Reading a minibinder interface on an ABM domain-containing protein

The feature to notice first on this target is a glutamate on one of its helices, followed directly in the sequence by a second glutamate. Together they form an acidic spot, and the starting binder met it with positive charge. The target is an ABM domain-containing protein from Kutzneria (the sequence may be one domain of it), and the binder is an 84-residue minibinder. The structures and the binding outcomes discussed here were all computed; no experiment stands behind them.

Target sequence: MILTIAEIRVRPGCDEAFVAAHRDGAGRILATPGCRSARLTRSVEDPDRFLVISEWDCPLPHEEHLSGWSAVVGEYLQAPAVVEHHTQVLHHRGEI

Starting binder: MTRDDIRRLLLREGFRRVGESDEIAFAKRKGNVRVRFDLILKKGRWWLAQFIYENGRLYINYERVEDLEEAYRRIRDVIREYLQ

Structure prediction before any mutation:
């Protein structure tokens, strides 16, 4: 299982438009074979900074979903999105 | 400058098509570097998407280009910088 973390900085004033566009693009991510989950997080400290965090069955996520995603959200990016891939070493869940 | 000029440049530079036959989506690998370009017409404007895999990390850039001549120049610059 691979965890993909995409760091995104949006142009000033584009946060709401980016979130709306990502909502449309998230369907492409989730529809990609091997995708188990996807979430969008927003930095509390820097409201124009976001992470897309997704879980995958395959060793390397297929770039085709990234092509579809970038076509939907790309115009809102202030800087290149940076994508990294991690293996899960430990996963502990807290009680709510 | 036409979309066919862009396709011919990419094919001449050793890129392979990775998208549909009527799309401009091409990729090339050299060693630990892989570069993919998508050229997209969206609401009457041209956009150049660049996917640069370098040393295990992926950079995704998406930028508007004024016309296909600018797209051509930017593609050549990226090829020169990353694929020599």
């Amino acid at each position: 299982m691979i965890l993909t973390i995409a760091e995104i900085r949006v142009r000033p004033g584009c946060d709401e438009a980016f979130v709306a566009a990502h909502r449309d693009g998230a369907g492409r991510i989730l529809a990609t074979p091997g995708c188990r989950s996807a979430r969008l997080t927003r930095s509390v400290e820097d409201p124009d900074r976001f992470l897309v965090i997704s879980e995958w069955d395959c060793p390397l996520p297929h770039e085709e979903h990234l092509s579809g995603w970038s076509a939907v959200v790309g115009e809102y990016l202030q800087a290149p999105a940076v994508v990294e891939h991690h293996t899960q070493v430990l996963h502990h869940r807290g009680e709510i | 400058m036409t979309r066919d000029d862009i396709r011919r440049l990419l094919l001449r530079e050793g890129f392979r098509r990775v998208g549909e036959s009527d799309e401009i989506a091409f990729a090339k690998r050299k060693g630990n570097v892989r570069v993919r370009f998508d050229l997209i017409l969206k609401k009457g404007r041209w956009w150049l998407a660049q996917f640069i895999y370098e040393n295990g990390r992926l950079y995704i850039n998406y930028e508007r280009v004024e016309d296909l001549e600018e797209a051509y120049r930017r593609i050549r610059d990226v090829i020169r910088e990353y694929l020599q």

Those two glutamates are E63 and E64 of the target. In the starting model, the binder's strand 2 supplied R34, in a salt bridge with E63, and R36, in salt bridges with both. Further along that strand, D38 hydrogen-bonded to the target's S67, while K42 paired with E75 and hydrogen-bonded to the backbone of A71. Strand 3 contributed W47 against E75, F51 against L66, S67 and S70, and Y53 hydrogen-bonded to E63. Strand 4 ran beside the target's strand at A81 to H85. There, the backbones of L58 and I60 hydrogen-bonded to the backbones of V83 and A81, R57 paired with E84, Y59 lay on V82, N61 sat against P80, and Y62 covered S70, A71, G74 and E75.

Each step below was compared with the best design so far, which I call the baseline.

Step 1 was a single mutation, E54K, at the end of the binder's strand 3. It outperformed the starting design in silico and became the new baseline. Neither the old glutamate nor the new lysine had a steady contact with the target, so the contacts don't explain the gain. Swapping a negative charge for a positive one may suit a target face rich in glutamates, but that is only an inference.

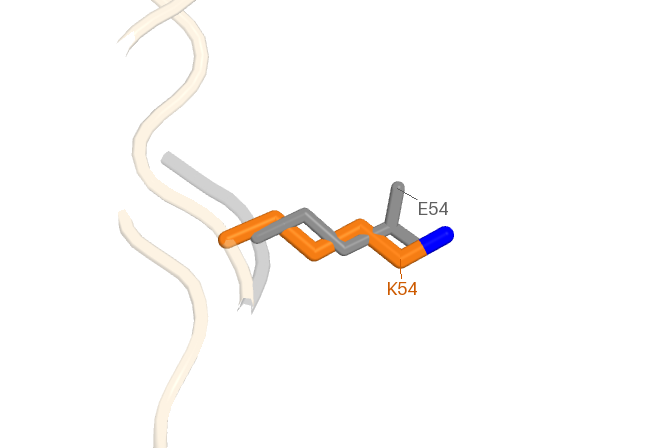
E54K on the binder, with the old side chain in gray and the new one in orange; no target residue, which would be blue, is close enough to be drawn. Each close-up shows one of several predicted models, with close polar atoms joined by dashes; the text goes by what most predictions agree on, which may be fewer bonds.

Step 2 combined V18Y in a loop with I60F and Y62M on strand 4. Computed binding went down sharply, and the baseline stayed as it was. Before the change, V18 only grazed the target's E64, I60 packed against V83 and held A81 through its backbone, and Y62 covered S70, A71 and G74. With all three mutations in place, the model no longer settled on a trustworthy docked arrangement, so there are no new contacts worth reading. One possible reason is that the bulkier F60 fits poorly where isoleucine had been, but the three changes can't be separated.

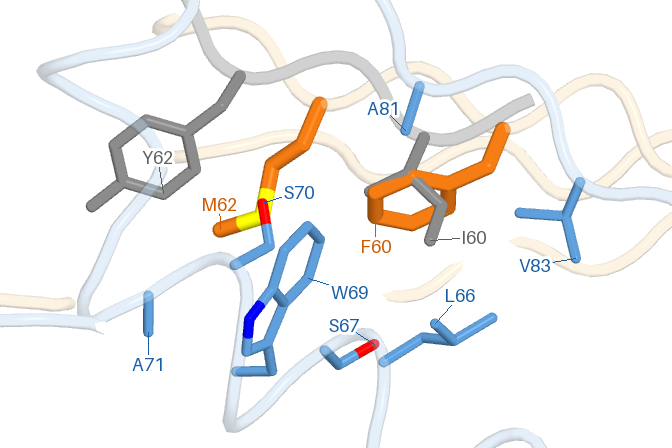
I60F and Y62M on the binder, shown with target residues L66, S67, W69, S70, A71, A81 and V83.

Step 3 paired R45E on strand 3 with Y62F on strand 4. The pair was predicted to boost binding, and both mutations were carried forward. Position 45 had no steady target contact before or after. At position 62, the phenylalanine kept the tyrosine's packing on S70, A71 and G74 and also packed against E75. Dropping the hydroxyl while keeping the aromatic ring may suit this surface, where the ring does the covering. The step doesn't show how much of the gain belongs to either mutation.

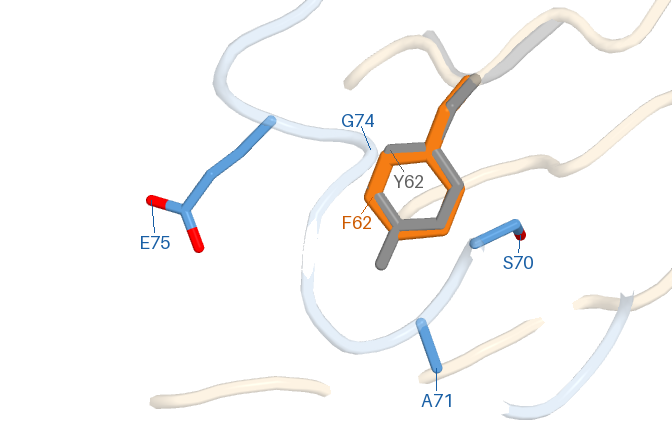
Y62F on the binder, shown with target residues S70, A71, G74 and E75.

Step 4 was E20D, in a loop of the binder. Computed binding held level, and the baseline was kept. The residue had no steady contact with the target in either form, and the mutation kept the negative charge while shortening the side chain by one carbon. A neutral result is what one would expect from so mild a change away from the interface.

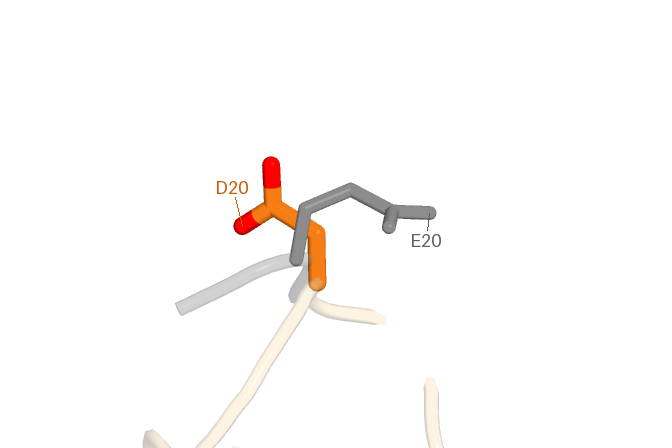
E20D on the binder, with no target residue close enough to be drawn.

Step 5 changed three residues on strand 4: L58T, Y59D and F62M. The trio underperformed the baseline by a wide margin in silico and was dropped. T58 kept the backbone hydrogen bonds with V83 but lost leucine's packing on it. D59 made only slight contact with P80, A81 and V82, where Y59 had packed firmly on V82. M62 kept G74 but lost S70, A71 and E75. Much of the strand's side-chain cover went at once, which probably accounts for the drop, though no single mutation can be blamed.

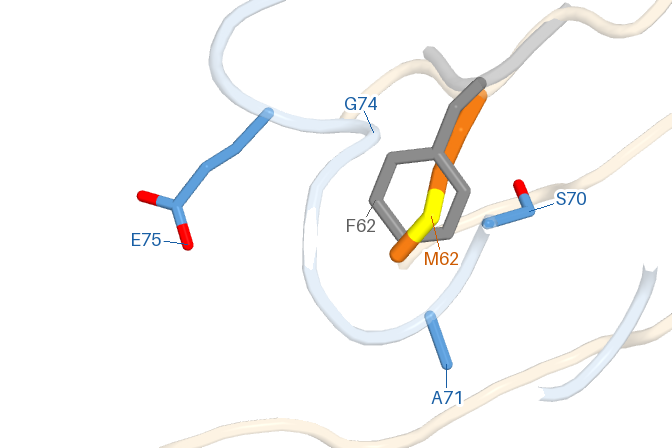
F62M on the binder, shown with target residues S70, A71, G74 and E75.

Step 6 tried D38E and I40L, both on strand 2. Predicted binding was essentially unchanged, so the baseline stood. E38 still hydrogen-bonded to S67, and L40 still packed on A71, as the original residues had. Elsewhere, R36 lost its salt bridge with E64 and I60 lost its packing on V83, without a visible cost in the overall prediction. Both swaps kept the chemical character of the side chain, which likely explains why so little moved.

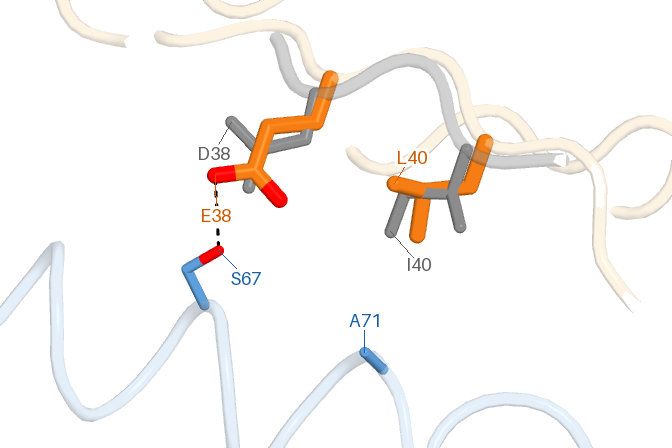
D38E and I40L on the binder, shown with target residues S67 and A71.

Step 7 joined A25K on strand 1 with Q84N at the binder's C-terminal end. The result was level with the baseline, and neither mutation was kept. A25 had no steady contact, whereas K25 formed a salt bridge with E64, an intelligible match of opposite charges. Position 84 stayed clear of the target throughout, and I60 lost its packing on V83. The lesson is modest: a new salt bridge in a model need not raise the predicted binding, perhaps because it sits at an exposed edge.

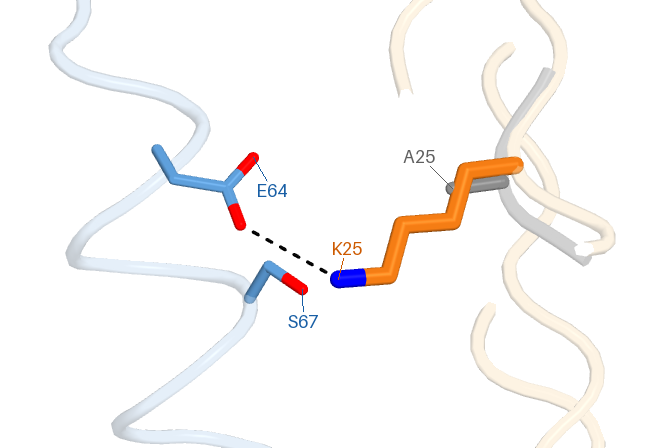
A25K on the binder, shown with target residues E64 and S67.

Step 8 combined R57L and Y59N on strand 4. Computed binding fell a long way, and the baseline was retained. R57 had packed on E84 and formed a salt bridge with it, while Y59 had packed on V82. The double mutant gave no dependable docked model, so its contacts can't be read. Leucine carries no charge to pair with E84, which is a likely part of the problem, but this step alone doesn't divide the loss between the two positions.

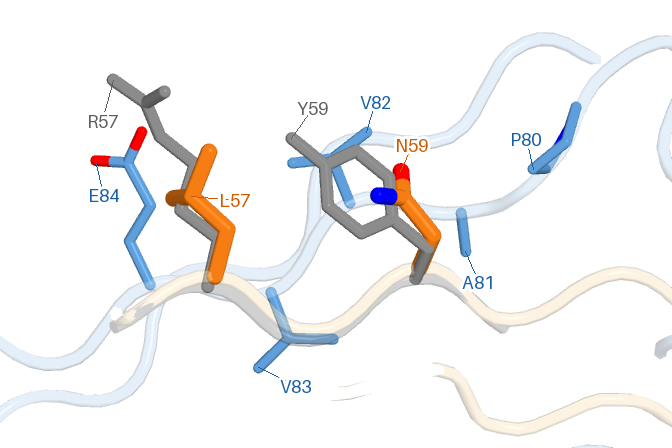
R57L and Y59N on the binder, shown with target residues P80, A81, V82, V83 and E84.

Step 9 was another strand 4 trio: Y59I, I60T and F62Y. It was predicted to diminish binding greatly, and the baseline remained in place. In the baseline, Y59 lay on V82, I60 packed on L66 and V83 while its backbone bonded to A81, and F62 covered S70, A71, G74 and E75. The modelled complex lost its definition once all three changed. T60 is smaller and more polar than isoleucine, so weaker cover of L66 and V83 is a reasonable suspicion. The step doesn't isolate it, nor does it show that tyrosine at position 62 was harmful.

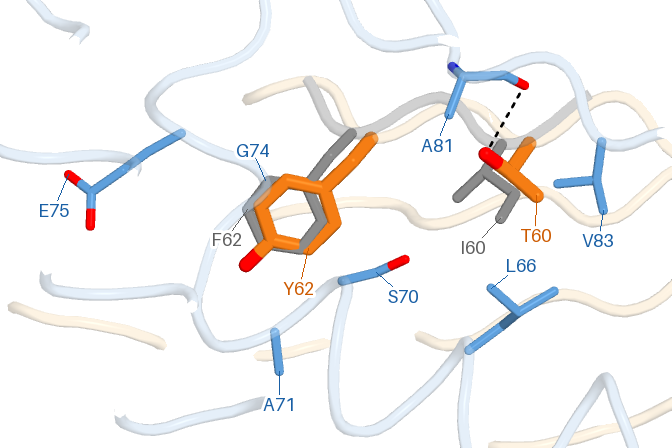
I60T and F62Y on the binder, shown with target residues L66, S70, A71, G74, E75, A81 and V83.

Step 10 tested Y59N by itself. It underperformed in silico, plainly though not drastically, and the baseline was kept. N59 only skimmed A81 and V82, where the tyrosine had packed on V82. R57 moved onto V82 as well, but F51 lost its packing on S70. Asparagine is smaller and more polar, so it probably covers the hydrophobic V82 less well. Because the same mutation did much worse in company with R57L, the arginine at 57 also appears to matter.

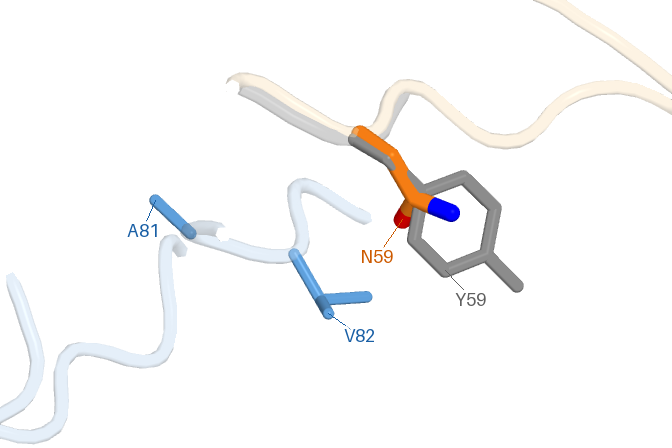
Y59N on the binder, shown with target residues A81 and V82.

Step 11 paired K43R, in the loop after strand 2, with N61T on strand 4. Computed binding went up, and the pair entered the baseline. K43 had made no steady contact, while R43 formed a salt bridge with E75, joining K42 there. T61 packed on P80 much as N61 had. F51 lost its packing on S70 and I60 its packing on V83, so the gain didn't come from a tighter fit everywhere. The added charge pairing at E75 is a plausible source, but the two mutations weren't tested apart.

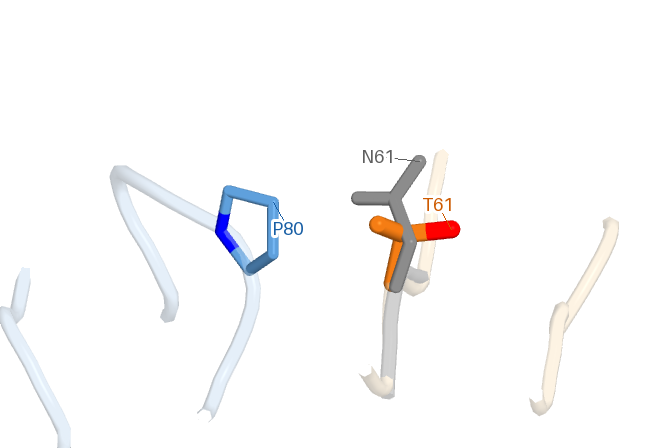
N61T on the binder, shown with target residue P80.

Step 12 was L58E, in the middle of strand 4. It was predicted to diminish binding severely, and the baseline stayed put. The backbone hydrogen bonds with V83 survived, but the leucine's packing on V83 was gone. F51 regained S70, while R36 lost its packing on E63. The likely reason is charge: a glutamate here puts a negative side chain beside a hydrophobic valine and close to the target's own E63. An intact backbone pairing was not enough to rescue it.

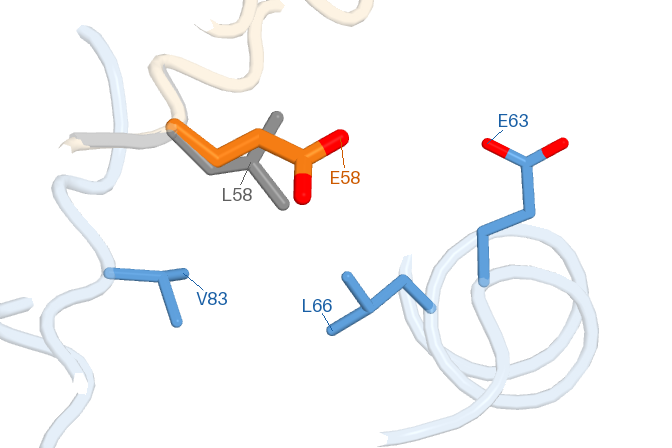
L58E on the binder, shown with target residues E63, L66 and V83.

Step 13 was E66A, in a loop beyond strand 4. Computed binding didn't shift noticeably, and the mutation wasn't adopted. Neither the glutamate nor the alanine had a steady contact with the target. Losing a negative charge this far from the interface apparently made little difference.

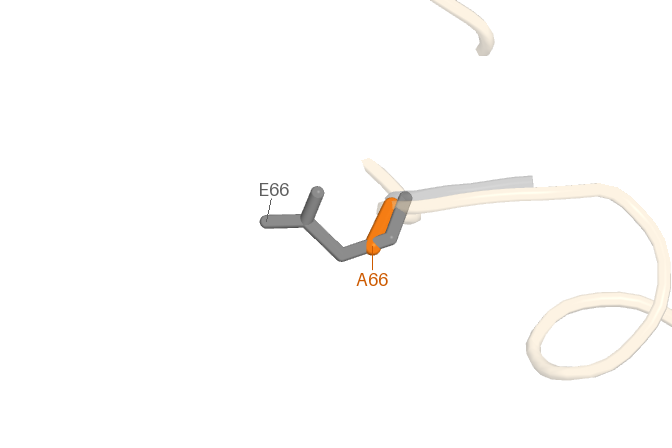
E66A on the binder, with no target residue close enough to be drawn.

Step 14 combined R36G on strand 2, F51M on strand 3 and R57K on strand 4. The combination fell far below the baseline in silico and was set aside. G36 lost all steady contact, including the arginine's packing on E63. M51 only brushed E63, E64 and L66, where F51 had packed on L66 and S67. K57, by contrast, kept both the packing and the salt bridge with E84. A few neighbors picked up contacts, with A27 on E64, D38 on S67 and L58 on E63, while I60 lost L66. Glycine has no side chain to answer the acidic pair, so R36G is a natural suspect, though not a proven one.

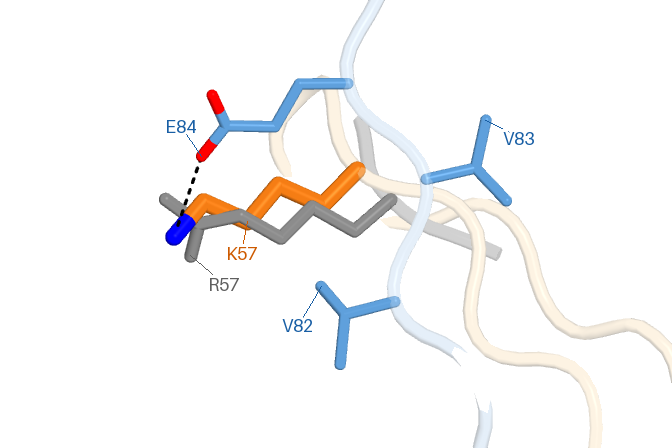
R57K on the binder, shown with target residues V82, V83 and E84.

Step 15 paired F51H on strand 3 with L58M on strand 4. Computed binding went down, and the baseline was unchanged. On paper the new residues looked busy: H51 still packed on L66 and S67 and added a hydrogen bond to S70, while M58 kept V83 and added L66. Against that, R36 lost its packing on E63 and I60 its packing on L66. Histidine is more polar than phenylalanine and may suit L66 less well, but the contacts alone don't settle it.

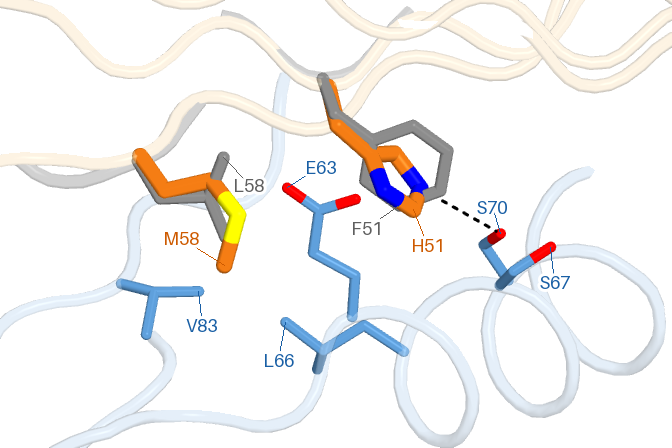
F51H and L58M on the binder, shown with target residues E63, L66, S67, S70 and V83.

Step 16 brought together A27I on strand 1, K42N on strand 2 and A49G on strand 3. The trio was predicted to weaken binding heavily, so the baseline held. A27 had no steady contact and A49 only a faint one with S70, but K42 had paired with E75 and hydrogen-bonded to the backbone of A71. The new model offered no reliable placement of the binder. Asparagine lacks the positive charge needed to pair with E75, which may be the main fault, though the other two changes can't be excluded.

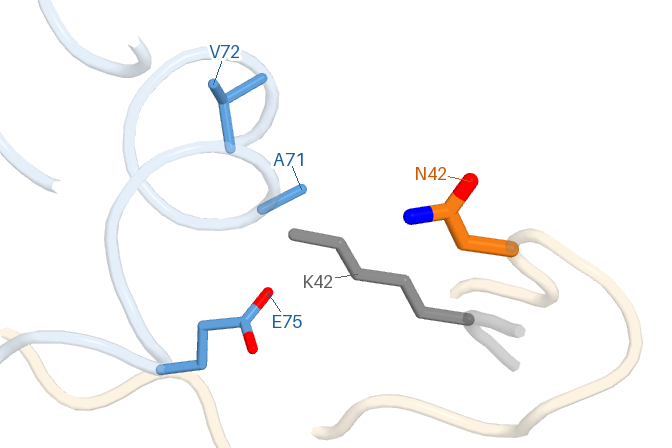
K42N on the binder, shown with target residues A71, V72 and E75.

Step 17 combined A25K and K28R on strand 1 with L58T on strand 4. Together they outperformed the baseline in silico, and all three were carried forward. K25 again formed a salt bridge with E64, and position 28 remained without steady contact. T58 kept the backbone hydrogen bonds with V83 but not the leucine's packing, and F51 regained S70. Threonine is small and uncharged, so it may sit beside V83 and E63 without the penalty suspected for glutamate. Which of the three mutations drove the gain is unresolved.

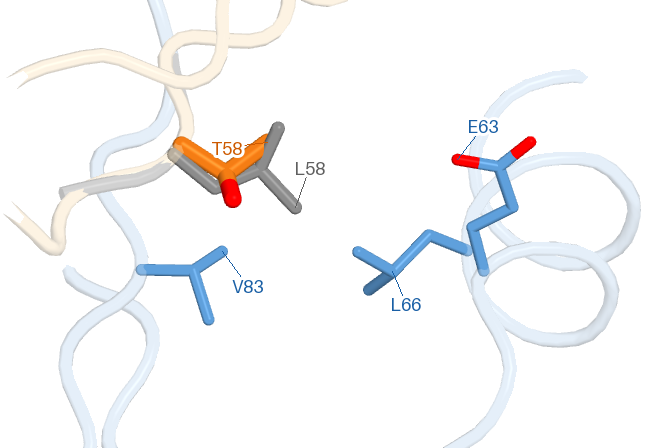
L58T on the binder, shown with target residues E63, L66 and V83.

Step 18 was K25Q, on strand 1. Predicted binding was about the same, so the baseline kept its lysine. K25 had a salt bridge with E64, while Q25 made only light contact with E64 and S67. Losing that charge pair cost nothing noticeable, which suggests that its contribution at this position was small.

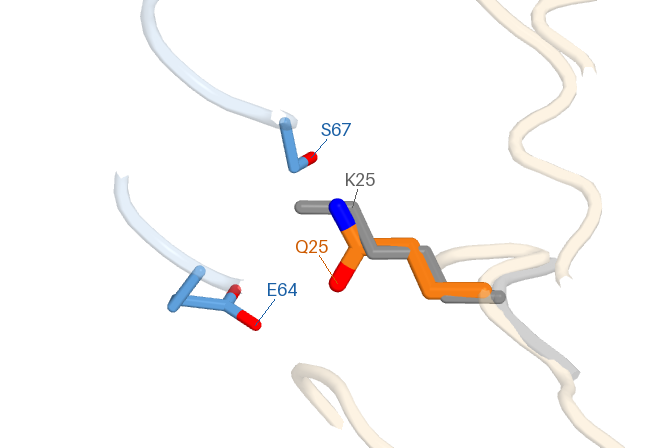
K25Q on the binder, shown with target residues E64 and S67.

The overall best was therefore the design from step 17. Compared with the start, it carries A25K, K28R, K43R, R45E, E54K, L58T, N61T and Y62F, and its computed binding is far better, with a confident predicted interface.

Final binder: MTRDDIRRLLLREGFRRVGESDEIKFARRKGNVRVRFDLILKRGEWWLAQFIYKNGRTYITFERVEDLEEAYRRIRDVIREYLQ

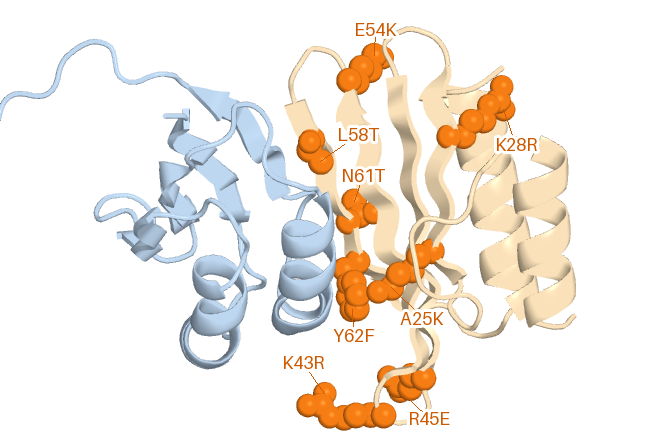
The whole final complex, with the target in pale blue, the binder in pale orange and the side chains that differ from the start as orange spheres.

What does this target want from a binder? The predictions favor positive charge facing its glutamates. In the final model, R34 and R36 answer E63 and E64, K42 and R43 answer E75, and R57 answers E84. Losing the charge at 36, 42 or 57 always came with a large predicted loss, though never as a lone mutation. Lysine at 57 kept the salt bridge, but its own effect is unknown. Lysine at 25 looks optional, since glutamine did about as well.

They also favor aromatic cover at three binder positions. Y59 on V82 has the clearest support, because Y59N alone lowered computed binding. Position 62, over S70, A71, G74 and E75, did well with phenylalanine, and both combinations containing methionine there did badly. F51, against L66, S67 and S70, was never improved on, but its replacements were tested only in company. The same caution applies to I60, where both phenylalanine and threonine appeared in failing combinations.

At position 58, the backbone pairing with V83 persisted in every variant whose contacts could be read, so the side chain seems to make the difference. Glutamate is the one to avoid. Threonine was acceptable in a winning set, though it also appeared in a losing one with Y59D and F62M. At position 38, either acid kept the hydrogen bond to S67. R34, W47 and Y53 were never varied, so their importance is inferred from contacts alone. Finally, E54K helped without touching the target, a reminder that contacts don't account for everything in these predictions.